# Mutating a minibinder against Carrier domain-containing protein

The target is Carrier domain-containing protein.

Target sequence: MTREQISELCVASLAKTLRLSPDRIDTTSKFSRLGLDSAMVVYVMMELEEKLGLEMSMDDLYDYPTIDELSQQLAGRCAARSAA

Starting binder sequence: NNPENAGPDSPGWQLLFRIIMRILLSKMPRLFEILEEGGEELTEADKERLRRRMRRFVYRRFNLRNLRRFLEDILELEPEAERIVREELAA

Computed backbone of the complex, before any changes:
């Protein structure tokens, strides 16, 4: 999956849990500033892991704390898996 | 033996896991409401499956360091969780 596709998955999952239009999700904001509670954070991670077929760690969110940063990292991980 | 990456066989990990799971489960009724308002039809069995999936995810994907950091973040943003922490430490 491309970075843009992954970003769209992140935005869709966050929009669902925050009950916002996808347009209102700021991909440059840290996840901690978007208004998620603890269960919402874990749920979003679970959805991403399932849809991407990747194992995720909470360290991914701490190291890449915005949608833009996380989606770029995950896209690189997907590309490396496919090139192998 | 990296204590910062300690897993489920560590007593510290087990305590933090119990605390985190109580906090998460206390928040799940709101999560279910949000999902149902978004159009999902969640039976009681579906809800129980989601609880089990969440427990398994935390069990498999967290280590001591990120359980501790996640709890610190929770307490900053969800101060009501402090009661759960106190109860678990008193037990």

All structures and outcomes here come from computation, not from experiment.

## 1. I34P/F57I

With I34P/F57I, predicted affinity for the target worsens. In binder helix 1, I34 rests against target T17 and R19, whereas proline makes only a backbone hydrogen bond to R19. In helix 2, F57 spans target V42, M45, M46 and E49, while isoleucine reaches only M46. Binder E37 also loses its salt bridge to target R19. Either mutation could be responsible, and the starting design remains the parent sequence.

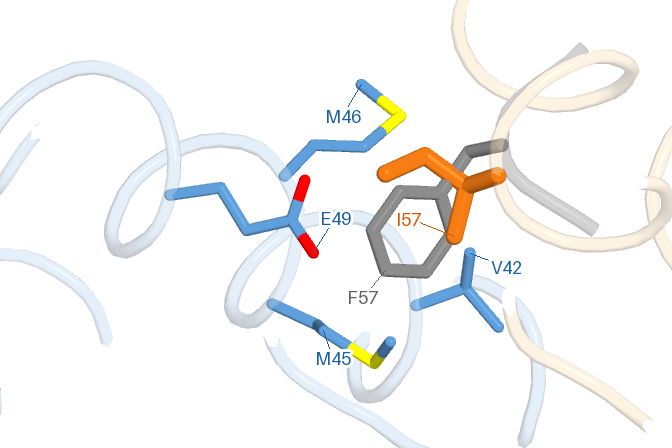
F57I beside target V42, M45, M46 and E49, with the old side chain gray, the new one orange and target residues blue. Dashes in these pictures mark polar contacts in a single prediction; only those that persist from model to model count as bonds in the text.

## 2. L35Y/M54K

For L35Y/M54K, the computed consequence for complex formation is a large loss. In the parent sequence, L35 in helix 1 touches target K16 and Y43, and M54 in helix 2 lies against target V42, Y43 and M46. The candidate cannot be placed reliably, so its contacts are unknown. Burying lysine's charge is a plausible cost, though the bulkier tyrosine may contribute.

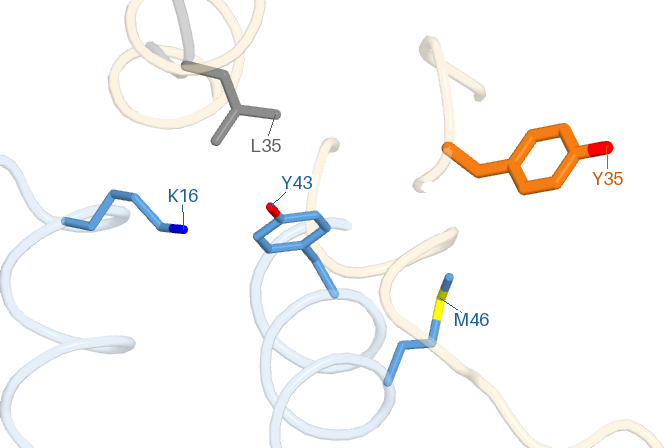
L35Y, laid onto the parent's pose, near target K16, Y43 and M46.

## 3. E41P/F57H

When it comes to E41P/F57H, predicted binding stays about where it was. Binder loop position 41 has no lasting target contact either way. H57 keeps phenylalanine's contacts with target V42, M45, M46 and E49, suggesting that another flat ring can cover this surface. The parent sequence is unchanged.

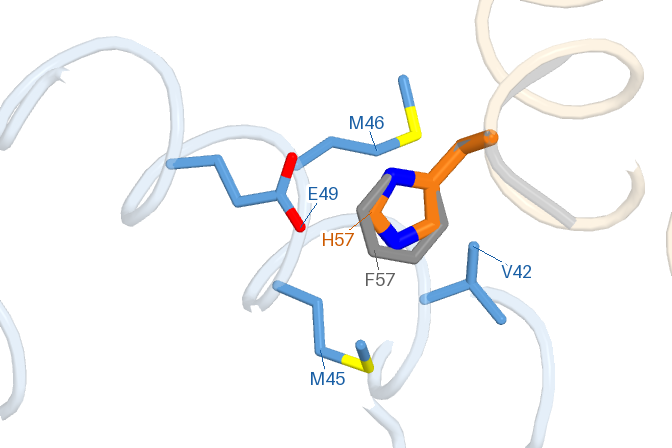
F57H with target V42, M45, M46 and E49.

## 4. I34L/F70R

Following I34L/F70R, the binder is expected to bind more weakly. F70 in helix 3 nestles against target S38, V42 and M58, but arginine only grazes that area. L34 keeps target R19 and trades T17 for M40. Lost aromatic packing is a likely cause, although this candidate cannot separate the mutations.

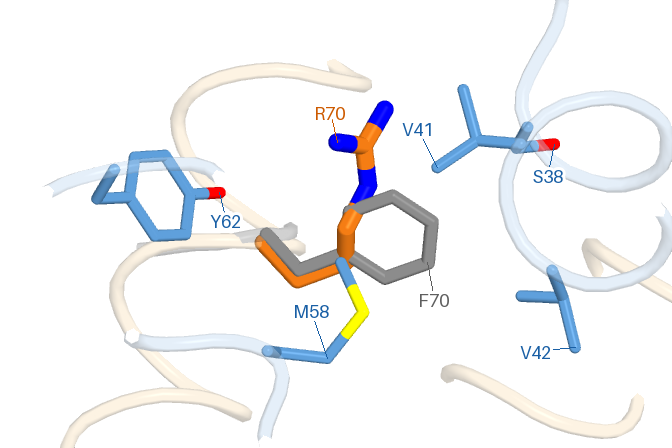
F70R among target S38, V41, V42, M58 and Y62.

## 5. M54L

Our model suggests that M54L has little effect on recognition of the target. Leucine gives up target Y43 but retains V42 and M46, so a different hydrophobic side chain appears sufficient. The parent sequence keeps methionine.

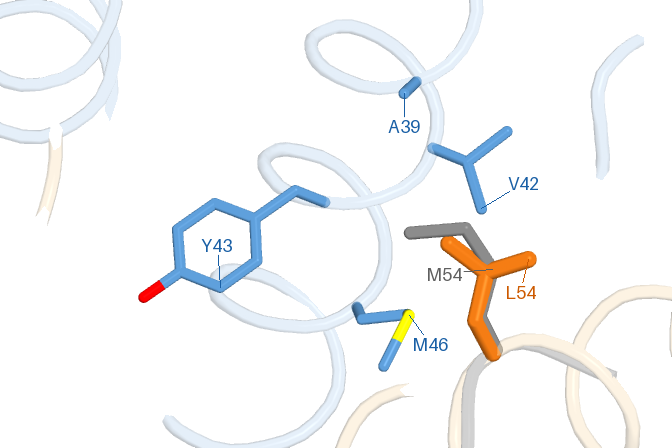
M54L beside target A39, V42, Y43 and M46.

## 6. F57E

With F57E, computed affinity worsens. Of the ring's packing partners, glutamate retains only target M46, and it brings a negative charge close to target E49. Reduced coverage and repulsion probably both count against it.

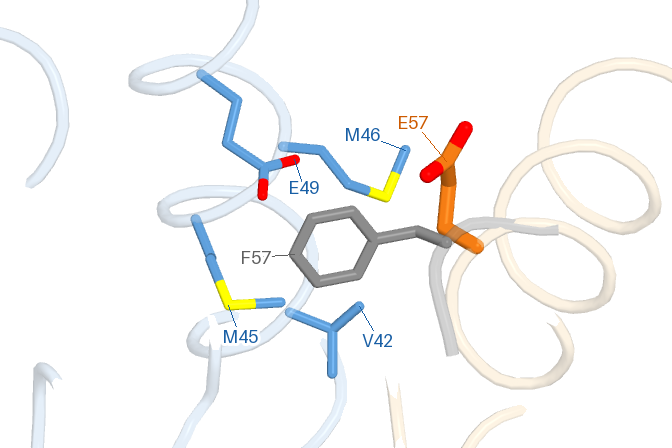
F57E near target V42, M45, M46 and E49.

## 7. M54V/R61V

M54V/R61V makes no appreciable difference to modelled complex formation. V54 still touches target V42 and M46. In helix 2, R61 forms a salt bridge with target E49 and leans on E55, whereas valine merely brushes the surface. Binder R60 now pairs with target E49, which may compensate. Neither mutation is kept.

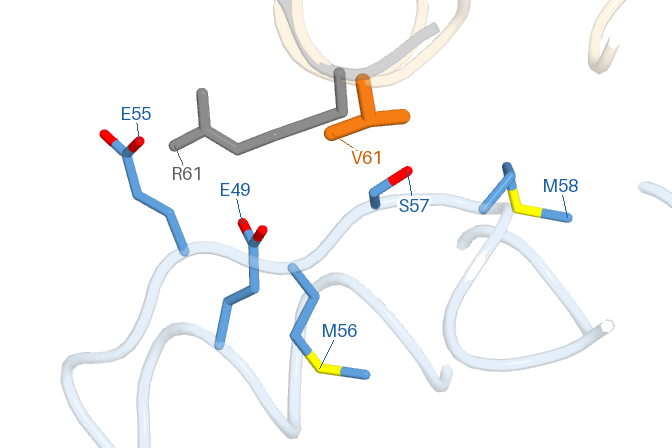
R61V with target E49, E55, M56, S57 and M58.

## 8. L77N

As for L77N, predicted binding holds roughly steady. L77 in helix 3 only skims target S32, and asparagine makes no stable contact. There seems to be little to lose at this edge of the interface, and the parent sequence stands.

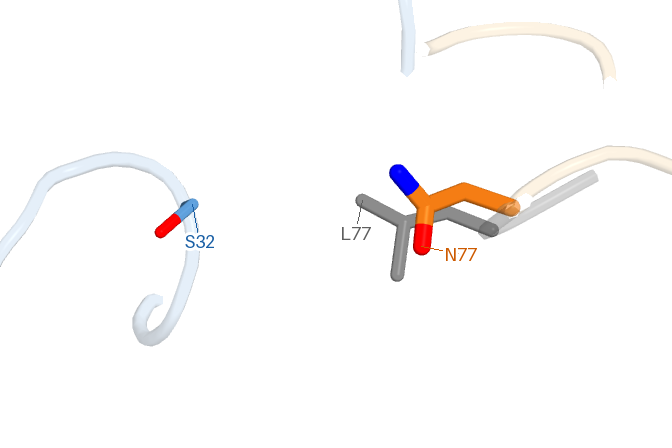
L77N near target S32.

## 9. G38A/E41P

Following G38A/E41P, the binder is predicted to bind more strongly. Glycine makes no steady contact, but A38 in helix 1 meets target K16. Position 41 still does not engage the target, and binder E40 comes near the like charge of target E47.

Alanine adds a methyl group and generally favors a helix more than glycine does. Since E41P also appears in the neutral candidate 3, G38A is the likelier contributor, though it is not tested alone. Both mutations enter the parent sequence.

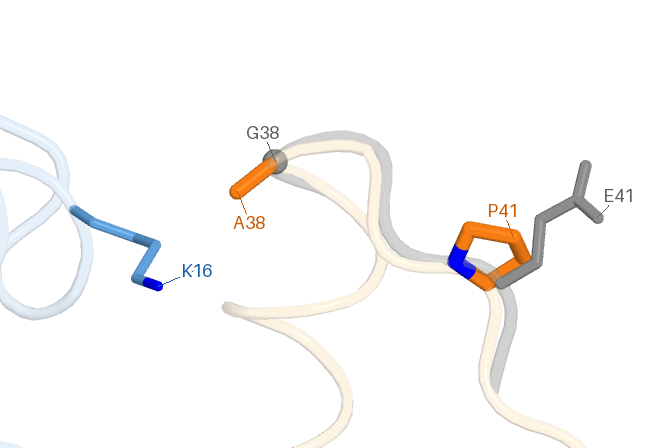
G38A/E41P with target K16.

## 10. N66H

Our model suggests that N66H enhances recognition of the target. In helix 3, asparagine touches only target M58. Histidine keeps that contact and adds packing and a hydrogen bond with target D59. A ring that can donate a hydrogen bond plausibly suits this pairing of methionine and aspartate. The gain comes although binder E40 no longer interacts with target K16 or E47, and binder F70 loses a backbone hydrogen bond to target Y62. N66H joins the parent sequence.

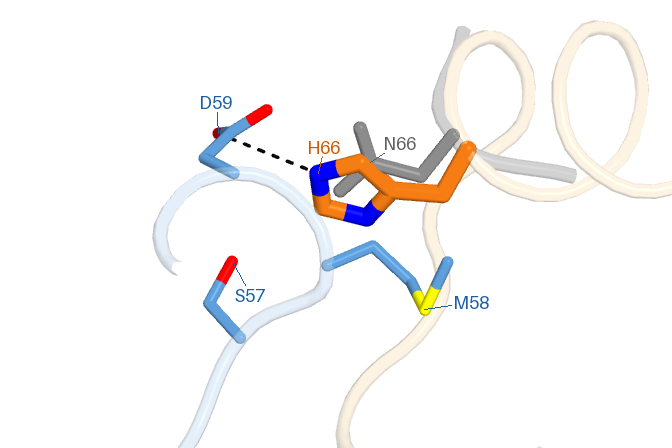
N66H beside target S57, M58 and D59.

## 11. R69K/D73Y

With R69K/D73Y, predicted affinity falls below that of the updated parent sequence. In helix 3, K69 lies against target Y62, as arginine does. D73 hydrogen-bonds to that same residue, while its replacement touches target S32 and V41 instead. The missing hydrogen bond may outweigh the new packing, but a cost from lysine cannot be excluded.

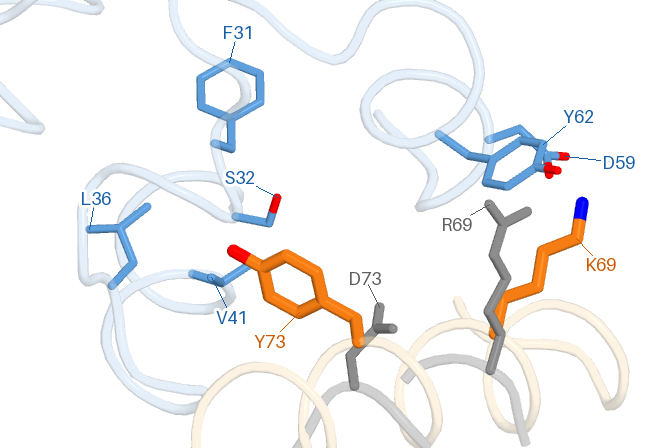
R69K/D73Y among target residues including S32, V41, D59 and Y62.

## 12. L24Y

For L24Y, the modelled consequence for complex formation is a large loss. L24 in helix 1 fits against target S38, A39 and V42. Tyrosine loses V42, as does binder F57, while binder V58 picks it up. The larger, more polar ring probably fits poorly against these small residues and disturbs neighboring packing.

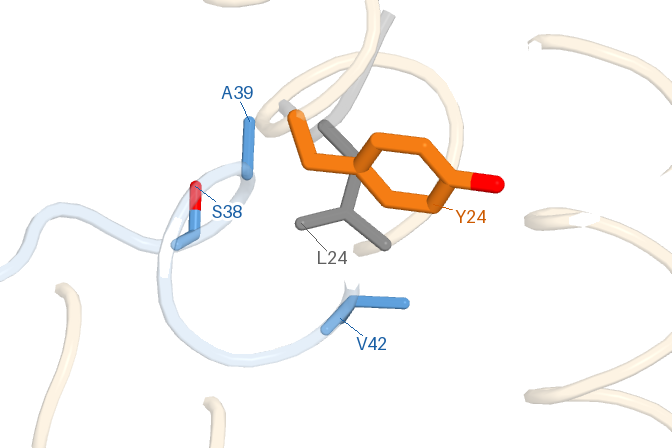
L24Y with target S38, A39 and V42.

## 13. F70H/I74Q

When it comes to F70H/I74Q, predicted binding gets worse. H70 hydrogen-bonds to target S38 and touches V41, but loses V42 and M58. Nearby in helix 3, Q74 keeps isoleucine's contact with target S38 and bonds to the backbone of L36 and S38. The links from binder R53 to target E50 and from binder D73 to target Y62 disappear. The new polar contacts apparently cannot repay these losses.

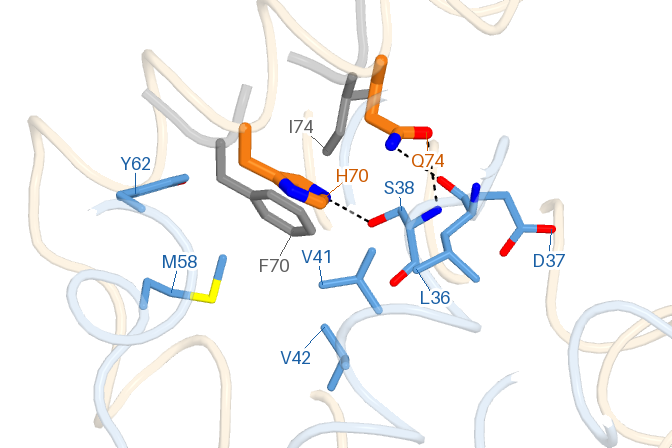
F70H/I74Q among target residues including L36, S38, V42 and M58.

## 14. R61E

Following R61E, the binder is expected to bind more weakly. The salt bridge to target E49 gives way to a negative charge near both E49 and E55. Because valine is tolerated here in candidate 7, repulsion or an unreplaced salt bridge seems a better explanation than a strict need for arginine.

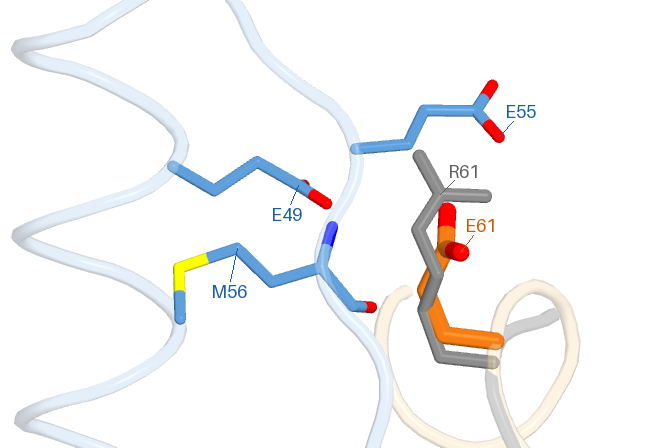
R61E beside target E49, E55 and M56.

## 15. M54R

Our model suggests that M54R severely hinders recognition of the target. Arginine still touches target V42, Y43 and M46, though binder L50 loses target Y43, so contacts alone hardly explain the size of the drop. Burial of a charge would fit the whole series: leucine and valine are tolerated, while the lysine and arginine candidates fare far worse.

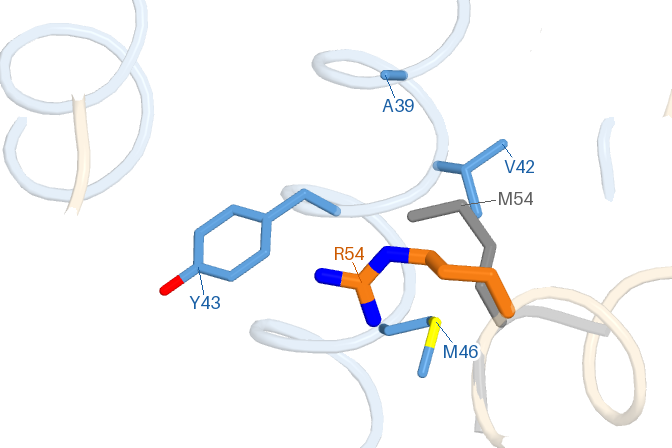
M54R with target A39, V42, Y43 and M46.

## 16. A38F

With A38F, computed affinity is essentially maintained. Phenylalanine touches target K16, as alanine does, and finds no further partner. The extra bulk seems to add nothing, so alanine stays in the parent sequence.

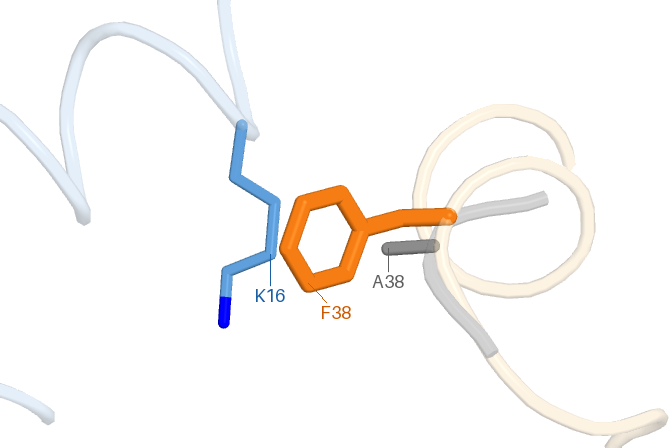
A38F near target K16.

## 17. N1S/L42M

For N1S/L42M, the predicted consequence for complex formation is a gain. Both binder positions lie in loops without steady target contact before or after, so direct contacts do not explain it. Binder E40 regains its salt bridge to target K16 while approaching target E47, but that bridge also appears in the poorer candidates 11, 14 and 15. Both mutations are carried forward.

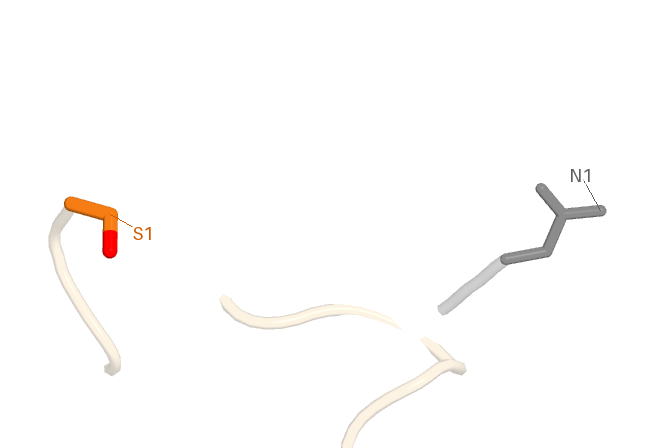
N1S, with the old binder laid onto the new pose and no target residue close enough to draw.

## What the target wants from a binder

The best design carries N1S/G38A/E41P/L42M/N66H. It is predicted to bind far better than the start, with a confidently modelled interface.

Final sequence: SNPENAGPDSPGWQLLFRIIMRILLSKMPRLFEILEEAGEPMTEADKERLRRRMRRFVYRRFNLRHLRRFLEDILELEPEAERIVREELAA

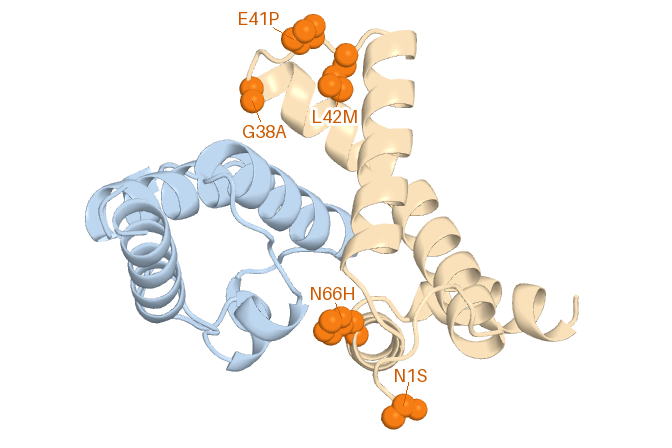
The whole final complex, with the target pale blue, the binder pale orange and side chains that differ from the start as orange spheres.

The predictions favor a nonpolar center around target V42. On the binder, that means leucine at 24, an uncharged hydrophobic side chain at 54, a flat ring at 57 and phenylalanine at 70. Alongside it, they favor keeping binder I34, L35 and A38 against target K16, T17 and R19, although the evidence there comes mostly from paired mutations.

Around this center, they favor matched polar partners: binder H66 for target D59, binder D73 for target Y62, and a binder arginine within reach of target E49. They disfavor acidic residues at binder positions 57 and 61 and, less certainly, polar replacements at 70. Above all, they argue against tyrosine at 24 and a positive charge at 54.